Reading a minibinder interface with a Streptomyces anti-sigma factor antagonist

The binder covers a mostly helical surface of an anti-sigma factor antagonist from an unclassified Streptomyces, where arginines lie among nonpolar and small polar side chains. The structures here, and every verdict on whether binding rises, falls or holds, come from computation rather than measurement.

Target sequence: MPDPFHTSVTTDPGGDAVLTVSGELDIVTGEELRSRLRTALDRSHTVLLDLSGVTFLDCSGLRVLLWARRQAAAEDVRLLLHAPSPAVDKILRATRLETAFTLCAPSPATAHPLLPASG

Starting binder, 90 residues: MRRRKRKELEYFLEKFEKIVELFKGSDDKKKEKYVNAFLYLLVELNKKLPEYSFDKHLLKLLEDDDLDKLFSLMKDIIKSVKKEIKKLKQ

Predicted structure:
Amino acid sequence: MPDPFHTSVTTDPGGDAVLTVSGELDIVTGEELRSRLRTALDRSHTVLLDLSGVTFLDCSGLRVLLWARRQAAAEDVRLLLHAPSPAVDKILRATRLETAFTLCAPSPATAHPLLPASG
Amino acid sequence: MRRRKRKELEYFLEKFEKIVELFKGSDDKKKEKYVNAFLYLLVELNKKLPEYSFDKHLLKLLEDDDLDKLFSLMKDIIKSVKKEIKKLKQ
Repeated sequence: MPDPFHTSVTTDPGGDAVLTVSGELDIVTGEELRSRLRTALDRSHTVLLDLSGVTFLDCSGLRVLLWARRQAAAEDVRLLLHAPSPAVDKILRATRLETAFTLCAPSPATAHPLLPASG
Repeated sequence: MRRRKRKELEYFLEKFEKIVELFKGSDDKKKEKYVNAFLYLLVELNKKLPEYSFDKHLLKLLEDDDLDKLFSLMKDIIKSVKKEIKKLKQ
């Protein structure tokens, strides 16, 4: 059973935002994501975009992410991607954009949430 | 090999042209849908025929928000594909 598209925003008092996205990113849901990102980028110093729940991403969704990167740079906001799902990784590889985004800084103390505990 | 490459390019050309015609006849919401479909096909073309790298065109389509510029870029890509098909018919 496919998961419905969902976004949620958590802001902290320091002006950081975590925008969590799950489900399918297509032309319709991508427009909703763009609206949420515009608000977060306008009101935050750092936006962490959690993509771990994204089950499908097409080029329309990717265009929203690239737009967000440009907006963040123009507004001096830090945009970080967290935990790209396999669907996100697939399109980033297919478009040769796997290094285009700043990933959430992995700390050795926090371990990788999507990787096995030890390797 | 030239015949197989030509047939592959003709397949993509037919799809690209159909998408552009649908783009032209649609409202702005649907235009974004057709840009996405065009982008998907361009990614598939790059994978199947990597010698015809469209990396710069792909990046421009992914980054540009202006529908008129996107339309112009899609037409430029079609012209480039037609040019490559002509080279293979020689």

At the start, the binder's second helix meets target Ile27, Asp58, Cys59, Ser60, Arg63 and Ala94. Its third helix and the following loop reach target Cys59, Leu62, Arg63, Leu66, Arg69, Thr95 and Arg96. All substitutions are in the binder, and each trial is compared with the baseline, the best design so far.

1. Problem: Is binding enhanced by Asp65Glu? Solution: No, predicted binding is essentially unaltered, and the baseline stays. This loop residue trades a salt bridge with target Arg63 for bridges with Arg34 and Arg70, while the second helix loses some packing. The gains and losses may cancel.

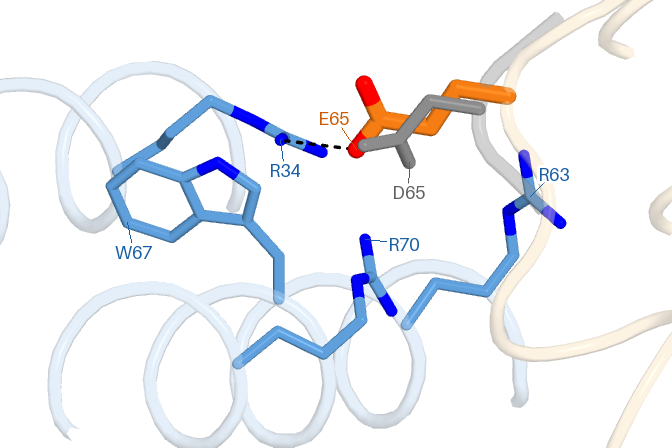
Asp65Glu with target Arg34, Arg63, Trp67 and Arg70, showing the old side chain in gray, the new in orange and target residues in blue. These views use one predicted model apiece and draw its polar contacts as dashes; some don't hold up in repeat predictions, and the text doesn't count them.

2. Problem: If the binder carried Leu39His + Ser53Thr, would binding get stronger? Solution: No, it is predicted to weaken, and the pair is dropped. Leu39, in the second helix, rests against target Cys59, while loop residue Ser53 has no lasting contact. The variant cannot be placed reliably. A polar ring may suit position 39 poorly, but neither substitution is tested alone.

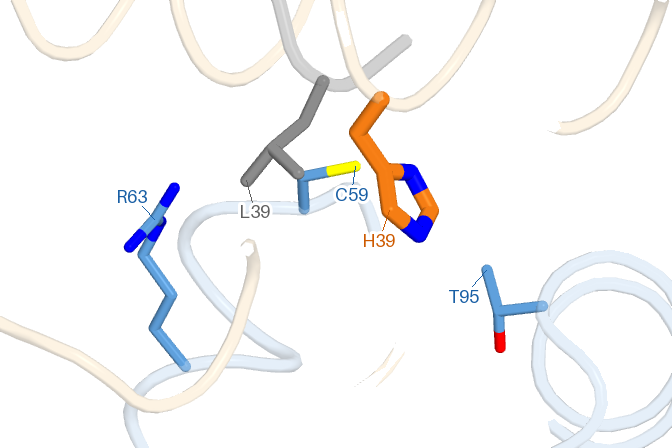
Leu39His with target Cys59, Arg63 and Thr95.

3. Problem: True or false: Leu62Tyr + Glu63Gln makes the binder weaker. Solution: True, as predicted, so the baseline holds. In the third helix, binder Leu62 nestles among target Cys59, Leu62, Arg63, Leu66 and Thr95, and binder Glu63 pairs with target Arg69. The variant's placement is uncertain. Crowding by tyrosine, loss of the charge, or both could be responsible.

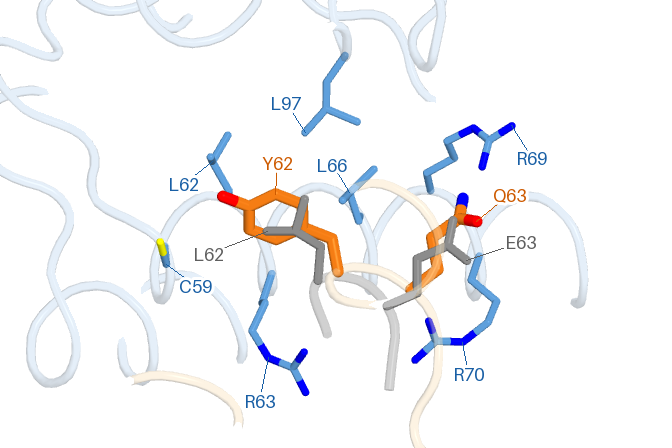
Leu62Tyr + Glu63Gln with target Cys59, Leu62, Arg63, Leu66, Arg69, Arg70 and Leu97.

4. Problem: Does Asn36Gln enhance binding? Solution: No, predicted binding is diminished, and asparagine stays. From the second helix, Asn36 hydrogen-bonds to target Asp58 and to the backbone of Cys59 and Ser60. Glutamine yields no dependable model of the complex, perhaps because a longer side chain does not fit so close to the target's backbone.

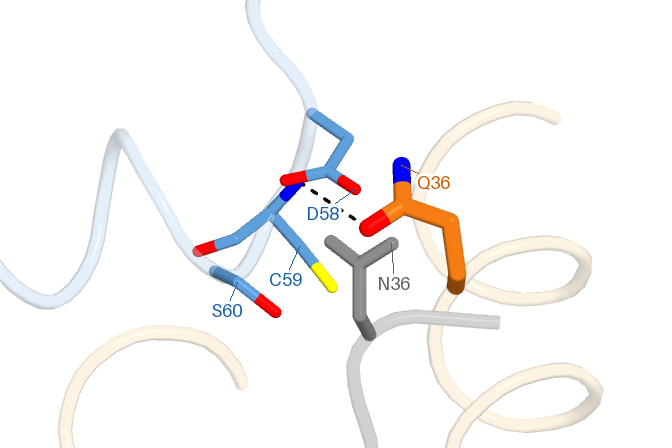
Asn36Gln with target Asp58, Cys59 and Ser60.

5. Problem: With Tyr40Asp, would binding get stronger? Solution: Yes, it is predicted to strengthen, and this becomes the baseline. Tyr40, in the second helix, only grazes target Cys59, whereas aspartate sits against it and hydrogen-bonds to its backbone. That bond plausibly outweighs the nearby negative charge of target Asp58 and some contacts lost by binder Glu32 and Asn36.

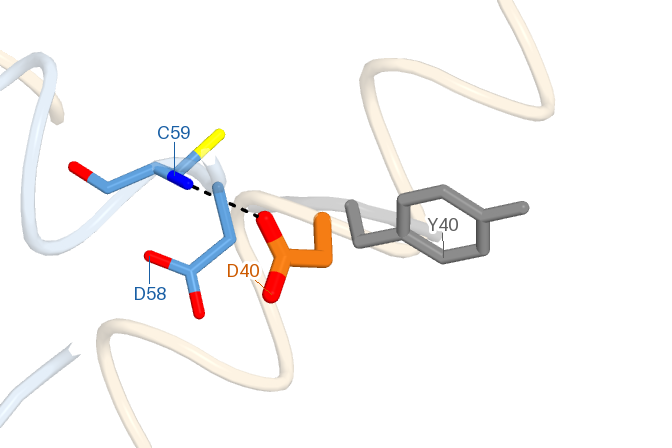
Tyr40Asp with target Asp58 and Cys59.

6. Problem: True or false: Asp55Glu weakens binding. Solution: False; predicted binding barely shifts, and the baseline is unchanged. Either acid at this third-helix position lies against target Arg96 and forms a salt bridge with it, so length seems to matter little.

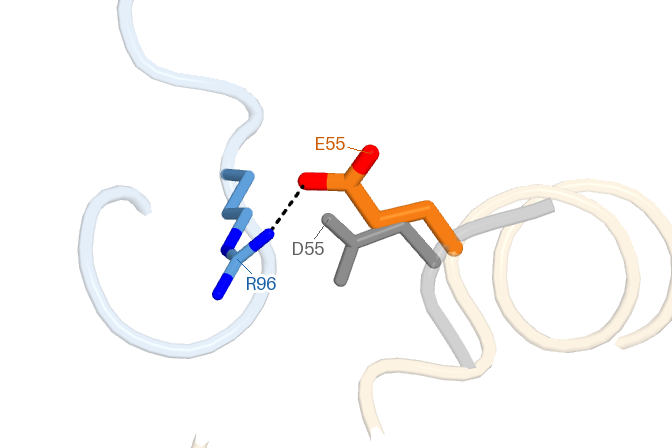
Asp55Glu with target Arg96.

7. Problem: Is binding enhanced by Glu63His? Solution: No, it is diminished in the prediction, so glutamate remains. Histidine keeps the backbone hydrogen bond to target Arg70 and touches Leu66, but the salt bridge with Arg69 becomes a hydrogen bond. The extra packing apparently cannot replace the charge.

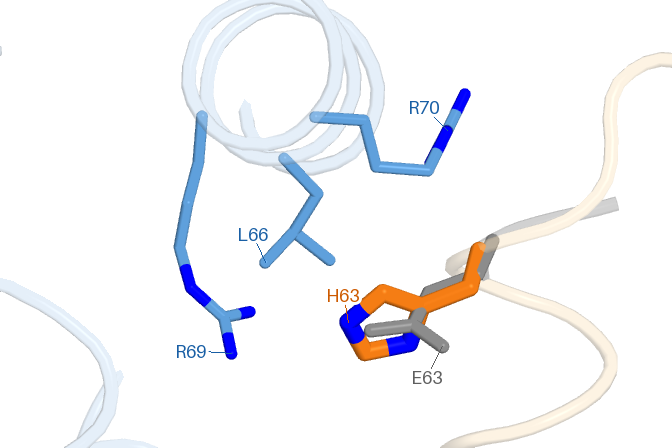
Glu63His with target Leu66, Arg69 and Arg70.

8. Problem: If the binder carried Asp55Arg + Leu61Trp, would binding get stronger? Solution: No, it is expected to weaken greatly, and both are discarded. Arginine puts a positive charge where aspartate paired with target Arg96, and tryptophan adds bulk at a third-helix position that just brushes target Arg63. No reliable arrangement emerges. Repulsion is plausible, but the blame cannot be divided.

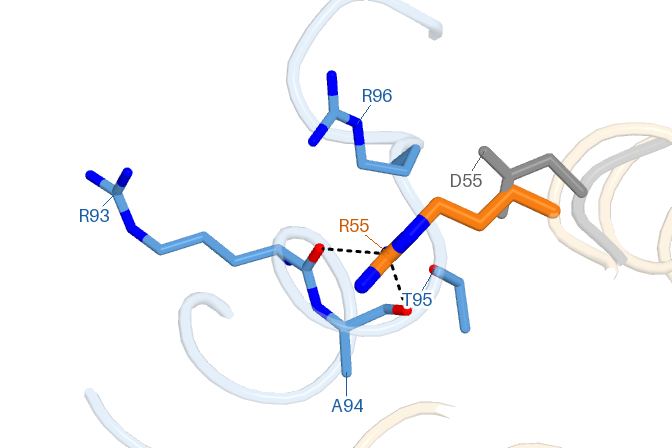
Asp55Arg with target Arg93, Ala94, Thr95 and Arg96.

9. Problem: True or false: Asp64Glu makes the binder weaker. Solution: False, it is predicted to become stronger, and the substitution joins the baseline. Before and after, this loop residue hydrogen-bonds to target Arg63 through its own backbone. The contacts do not explain the gain.

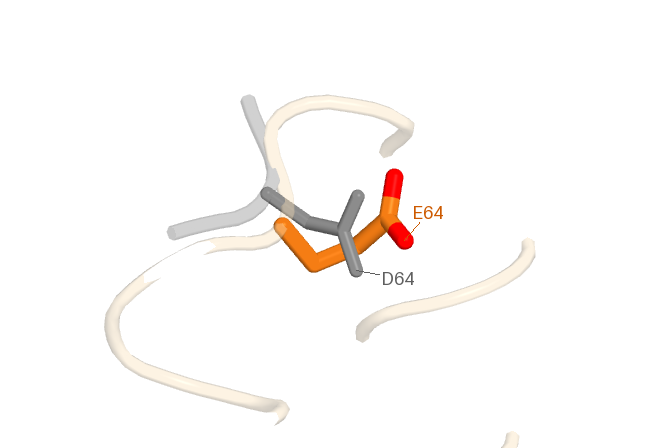
Asp64Glu, with no target residue near enough to draw.

10. Problem: Is binding enhanced by Asn36Gly + Asp55Glu? Solution: Yes, predicted binding is greatly enhanced, and both are carried forward. Asn36 by now touches target Ser60 and hydrogen-bonds to Arg63, while glycine only skims Cys59 and Ser60. Glu55 keeps the salt bridge with target Arg96, and binder Leu61 gains a backbone hydrogen bond to target Arg63. Since Asp55Glu alone was neutral on an earlier baseline, glycine is the likelier cause, perhaps by letting the helix settle closer.

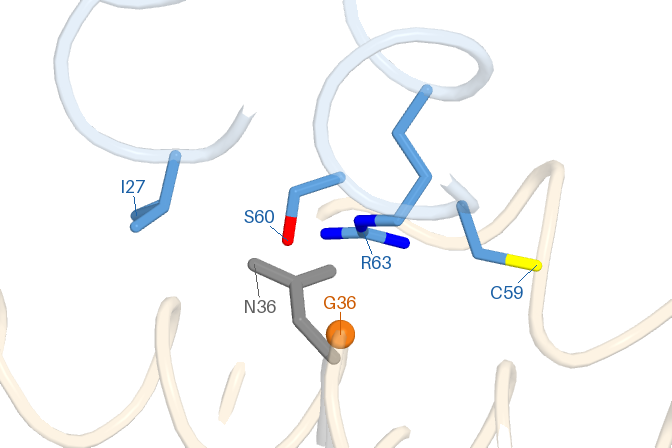
Asn36Gly with target Ile27, Cys59, Ser60 and Arg63.

11. Problem: With Glu63Lys + Glu64Met, would binding get stronger? Solution: No, the prediction is weaker binding, and neither is kept. Both positions retain their backbone hydrogen bonds, but lysine loses the salt bridges with target Arg69 and Arg70 and the contact with Leu66. This agrees with position 63 preferring an acid, although methionine may contribute.

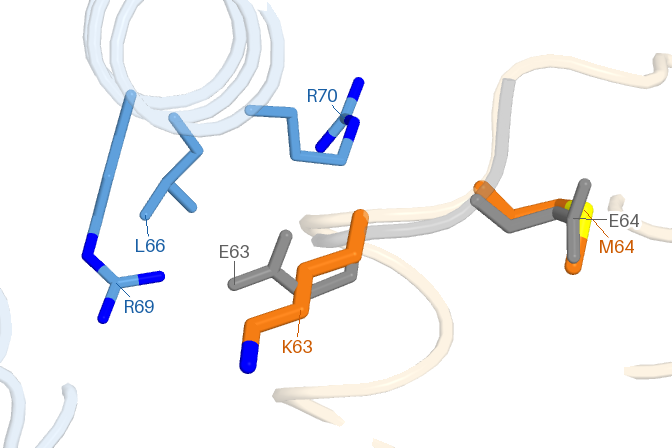
Glu63Lys + Glu64Met with target Leu66, Arg69 and Arg70.

12. Problem: True or false: Leu39Ala + Asp65Glu weakens binding. Solution: False, computed binding strengthens, and the pair enters the baseline. Alanine still touches target Cys59 but gives up leucine's contact with Arg63, while either acid at 65 pairs with target Arg70. A smaller residue at 39 may ease the fit. Asp65Glu was neutral in trial 1, but the baseline has changed since, so the credit is uncertain.

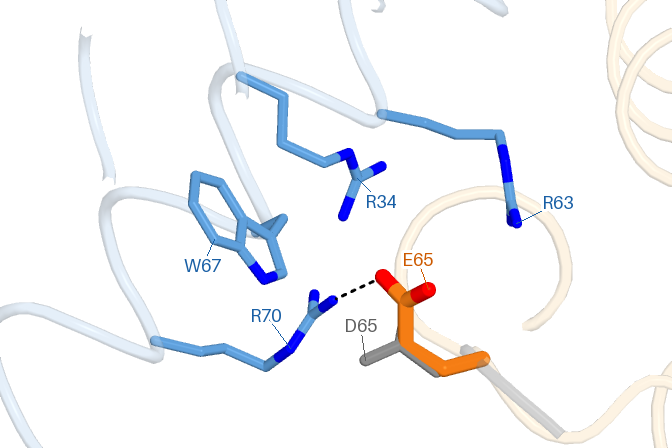
Asp65Glu with target Arg34, Arg63, Trp67 and Arg70.

13. Problem: Does Arg3Gly + Leu61Ile enhance binding? Solution: No, predicted binding is essentially unaltered, and the baseline stands. Position 3, in the first helix, makes no persistent contact, and isoleucine preserves the backbone hydrogen bond from 61 to target Arg63. Binder Glu65 adds a salt bridge with target Arg34 without evident benefit.

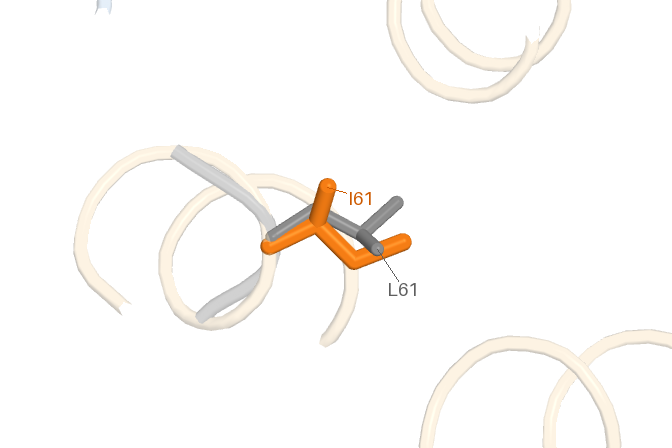
Leu61Ile, with no target residue close enough to show.

14. Problem: If the binder carried Met1Asn, would binding get stronger? Solution: No, it is expected to stay about the same, so methionine remains. Neither residue at the tip of the chain engages the target consistently.

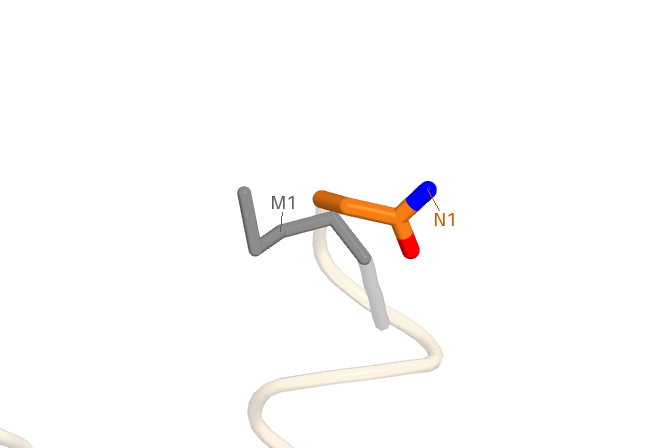
Met1Asn, with no target residue within drawing range.

15. Problem: True or false: Ile77Ala + Lys86Glu makes the binder weaker. Solution: False; modelled binding hardly moves, and the pair is not adopted. Both positions lie in the fourth helix, without regular target contact before or after. The bridge from binder Glu65 to target Arg34 reappears, again to no clear effect.

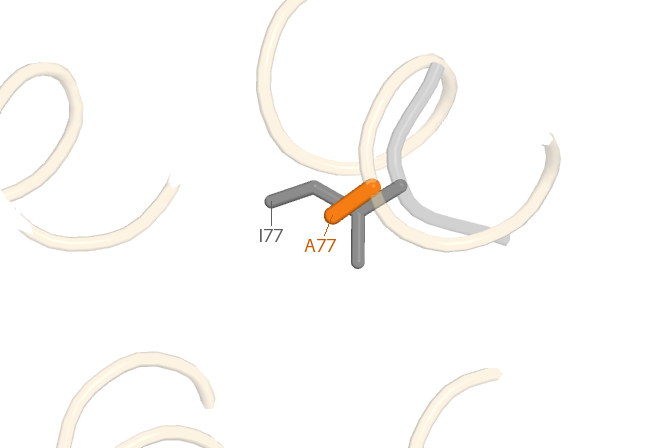
Ile77Ala, with no target residue near enough to draw.

16. Problem: Is binding enhanced by Val35Thr? Solution: No, the prediction is essentially unaltered, and valine stays. These similarly shaped residues both lean on target Arg63 from the second helix. Binder Glu65 also gains a salt bridge with that arginine, with no apparent advantage.

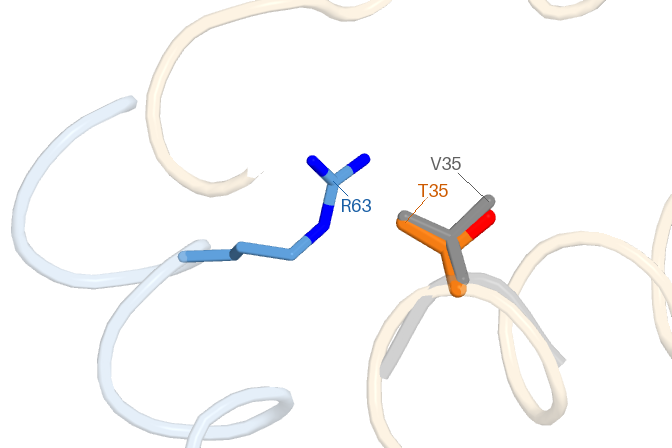
Val35Thr with target Arg63.

17. Problem: With Gly36Ser, would binding get stronger? Solution: No, it is predicted to weaken instead, and glycine is retained. Serine touches target Ser60 and hydrogen-bonds to its backbone, but binder Val35 loses contact with target Arg63. Together with the asparagine and glutamine results, this suggests that room here is worth more than a hydrogen bond.

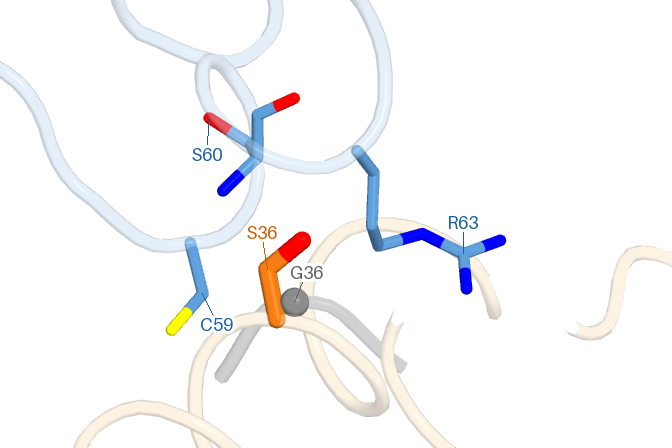
Gly36Ser with target Cys59, Ser60 and Arg63.

18. Problem: True or false: Arg2Lys weakens binding. Solution: False; predicted binding barely shifts, and the baseline is kept. This first-helix position stays positive and has no sustained target contact either way.

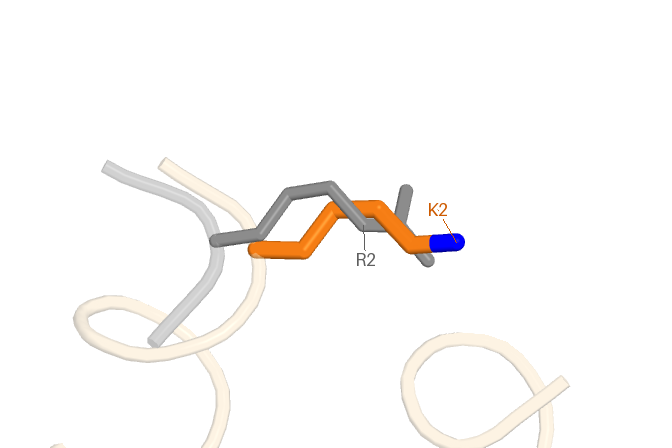
Arg2Lys, with no target residue close enough to show.

The best design is the baseline from trial 12, carrying Asn36Gly + Leu39Ala + Tyr40Asp + Asp55Glu + Asp64Glu + Asp65Glu. Its interface is modelled with confidence, and it is predicted to bind far better than the start.

Final binder: MRRRKRKELEYFLEKFEKIVELFKGSDDKKKEKYVGAFADLLVELNKKLPEYSFEKHLLKLLEEEDLDKLFSLMKDIIKSVKKEIKKLKQ

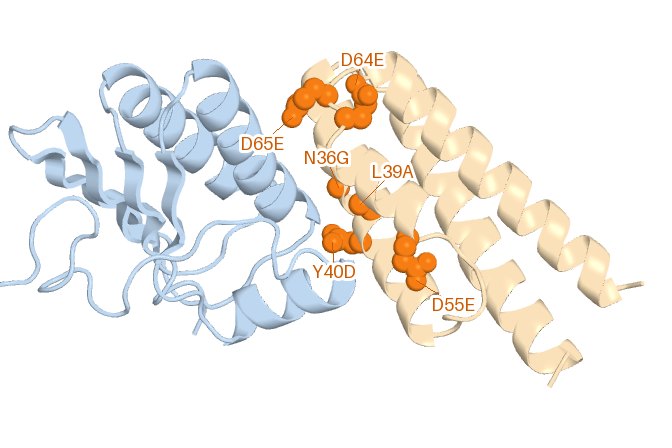
The final complex, with the target in pale blue, the binder in pale orange and side chains that differ from the start as orange spheres.

What does this target want from a binder? Near target Cys59 and Ser60, the predictions favor small residues: glycine at binder position 36, probably alanine at 39, and an aspartate at 40 that bonds to the target's backbone. In the third helix, binder Leu58, Leu59 and Leu62 supply nonpolar contacts, with target Thr95, Leu97 and the Cys59, Leu62 and Thr95 patch respectively, though none was varied alone.

Around these, the predictions favor acids facing the target's arginines: either acid at binder 55 for Arg96, glutamate at 63 for Arg69 and Arg70, and an acid at 65 for Arg70. Target Arg63 is held by binder Glu32, Val35 and the backbone at 61 and 64, with glutamate preferred at 64 for reasons that remain unclear. The results argue against adding a side chain at 36 or removing the charge at 63 and, less certainly because they came in pairs, against a positive charge at 55 or bulky rings at 39, 61 and 62. The substitutions tried in the first and fourth helices make little predicted difference.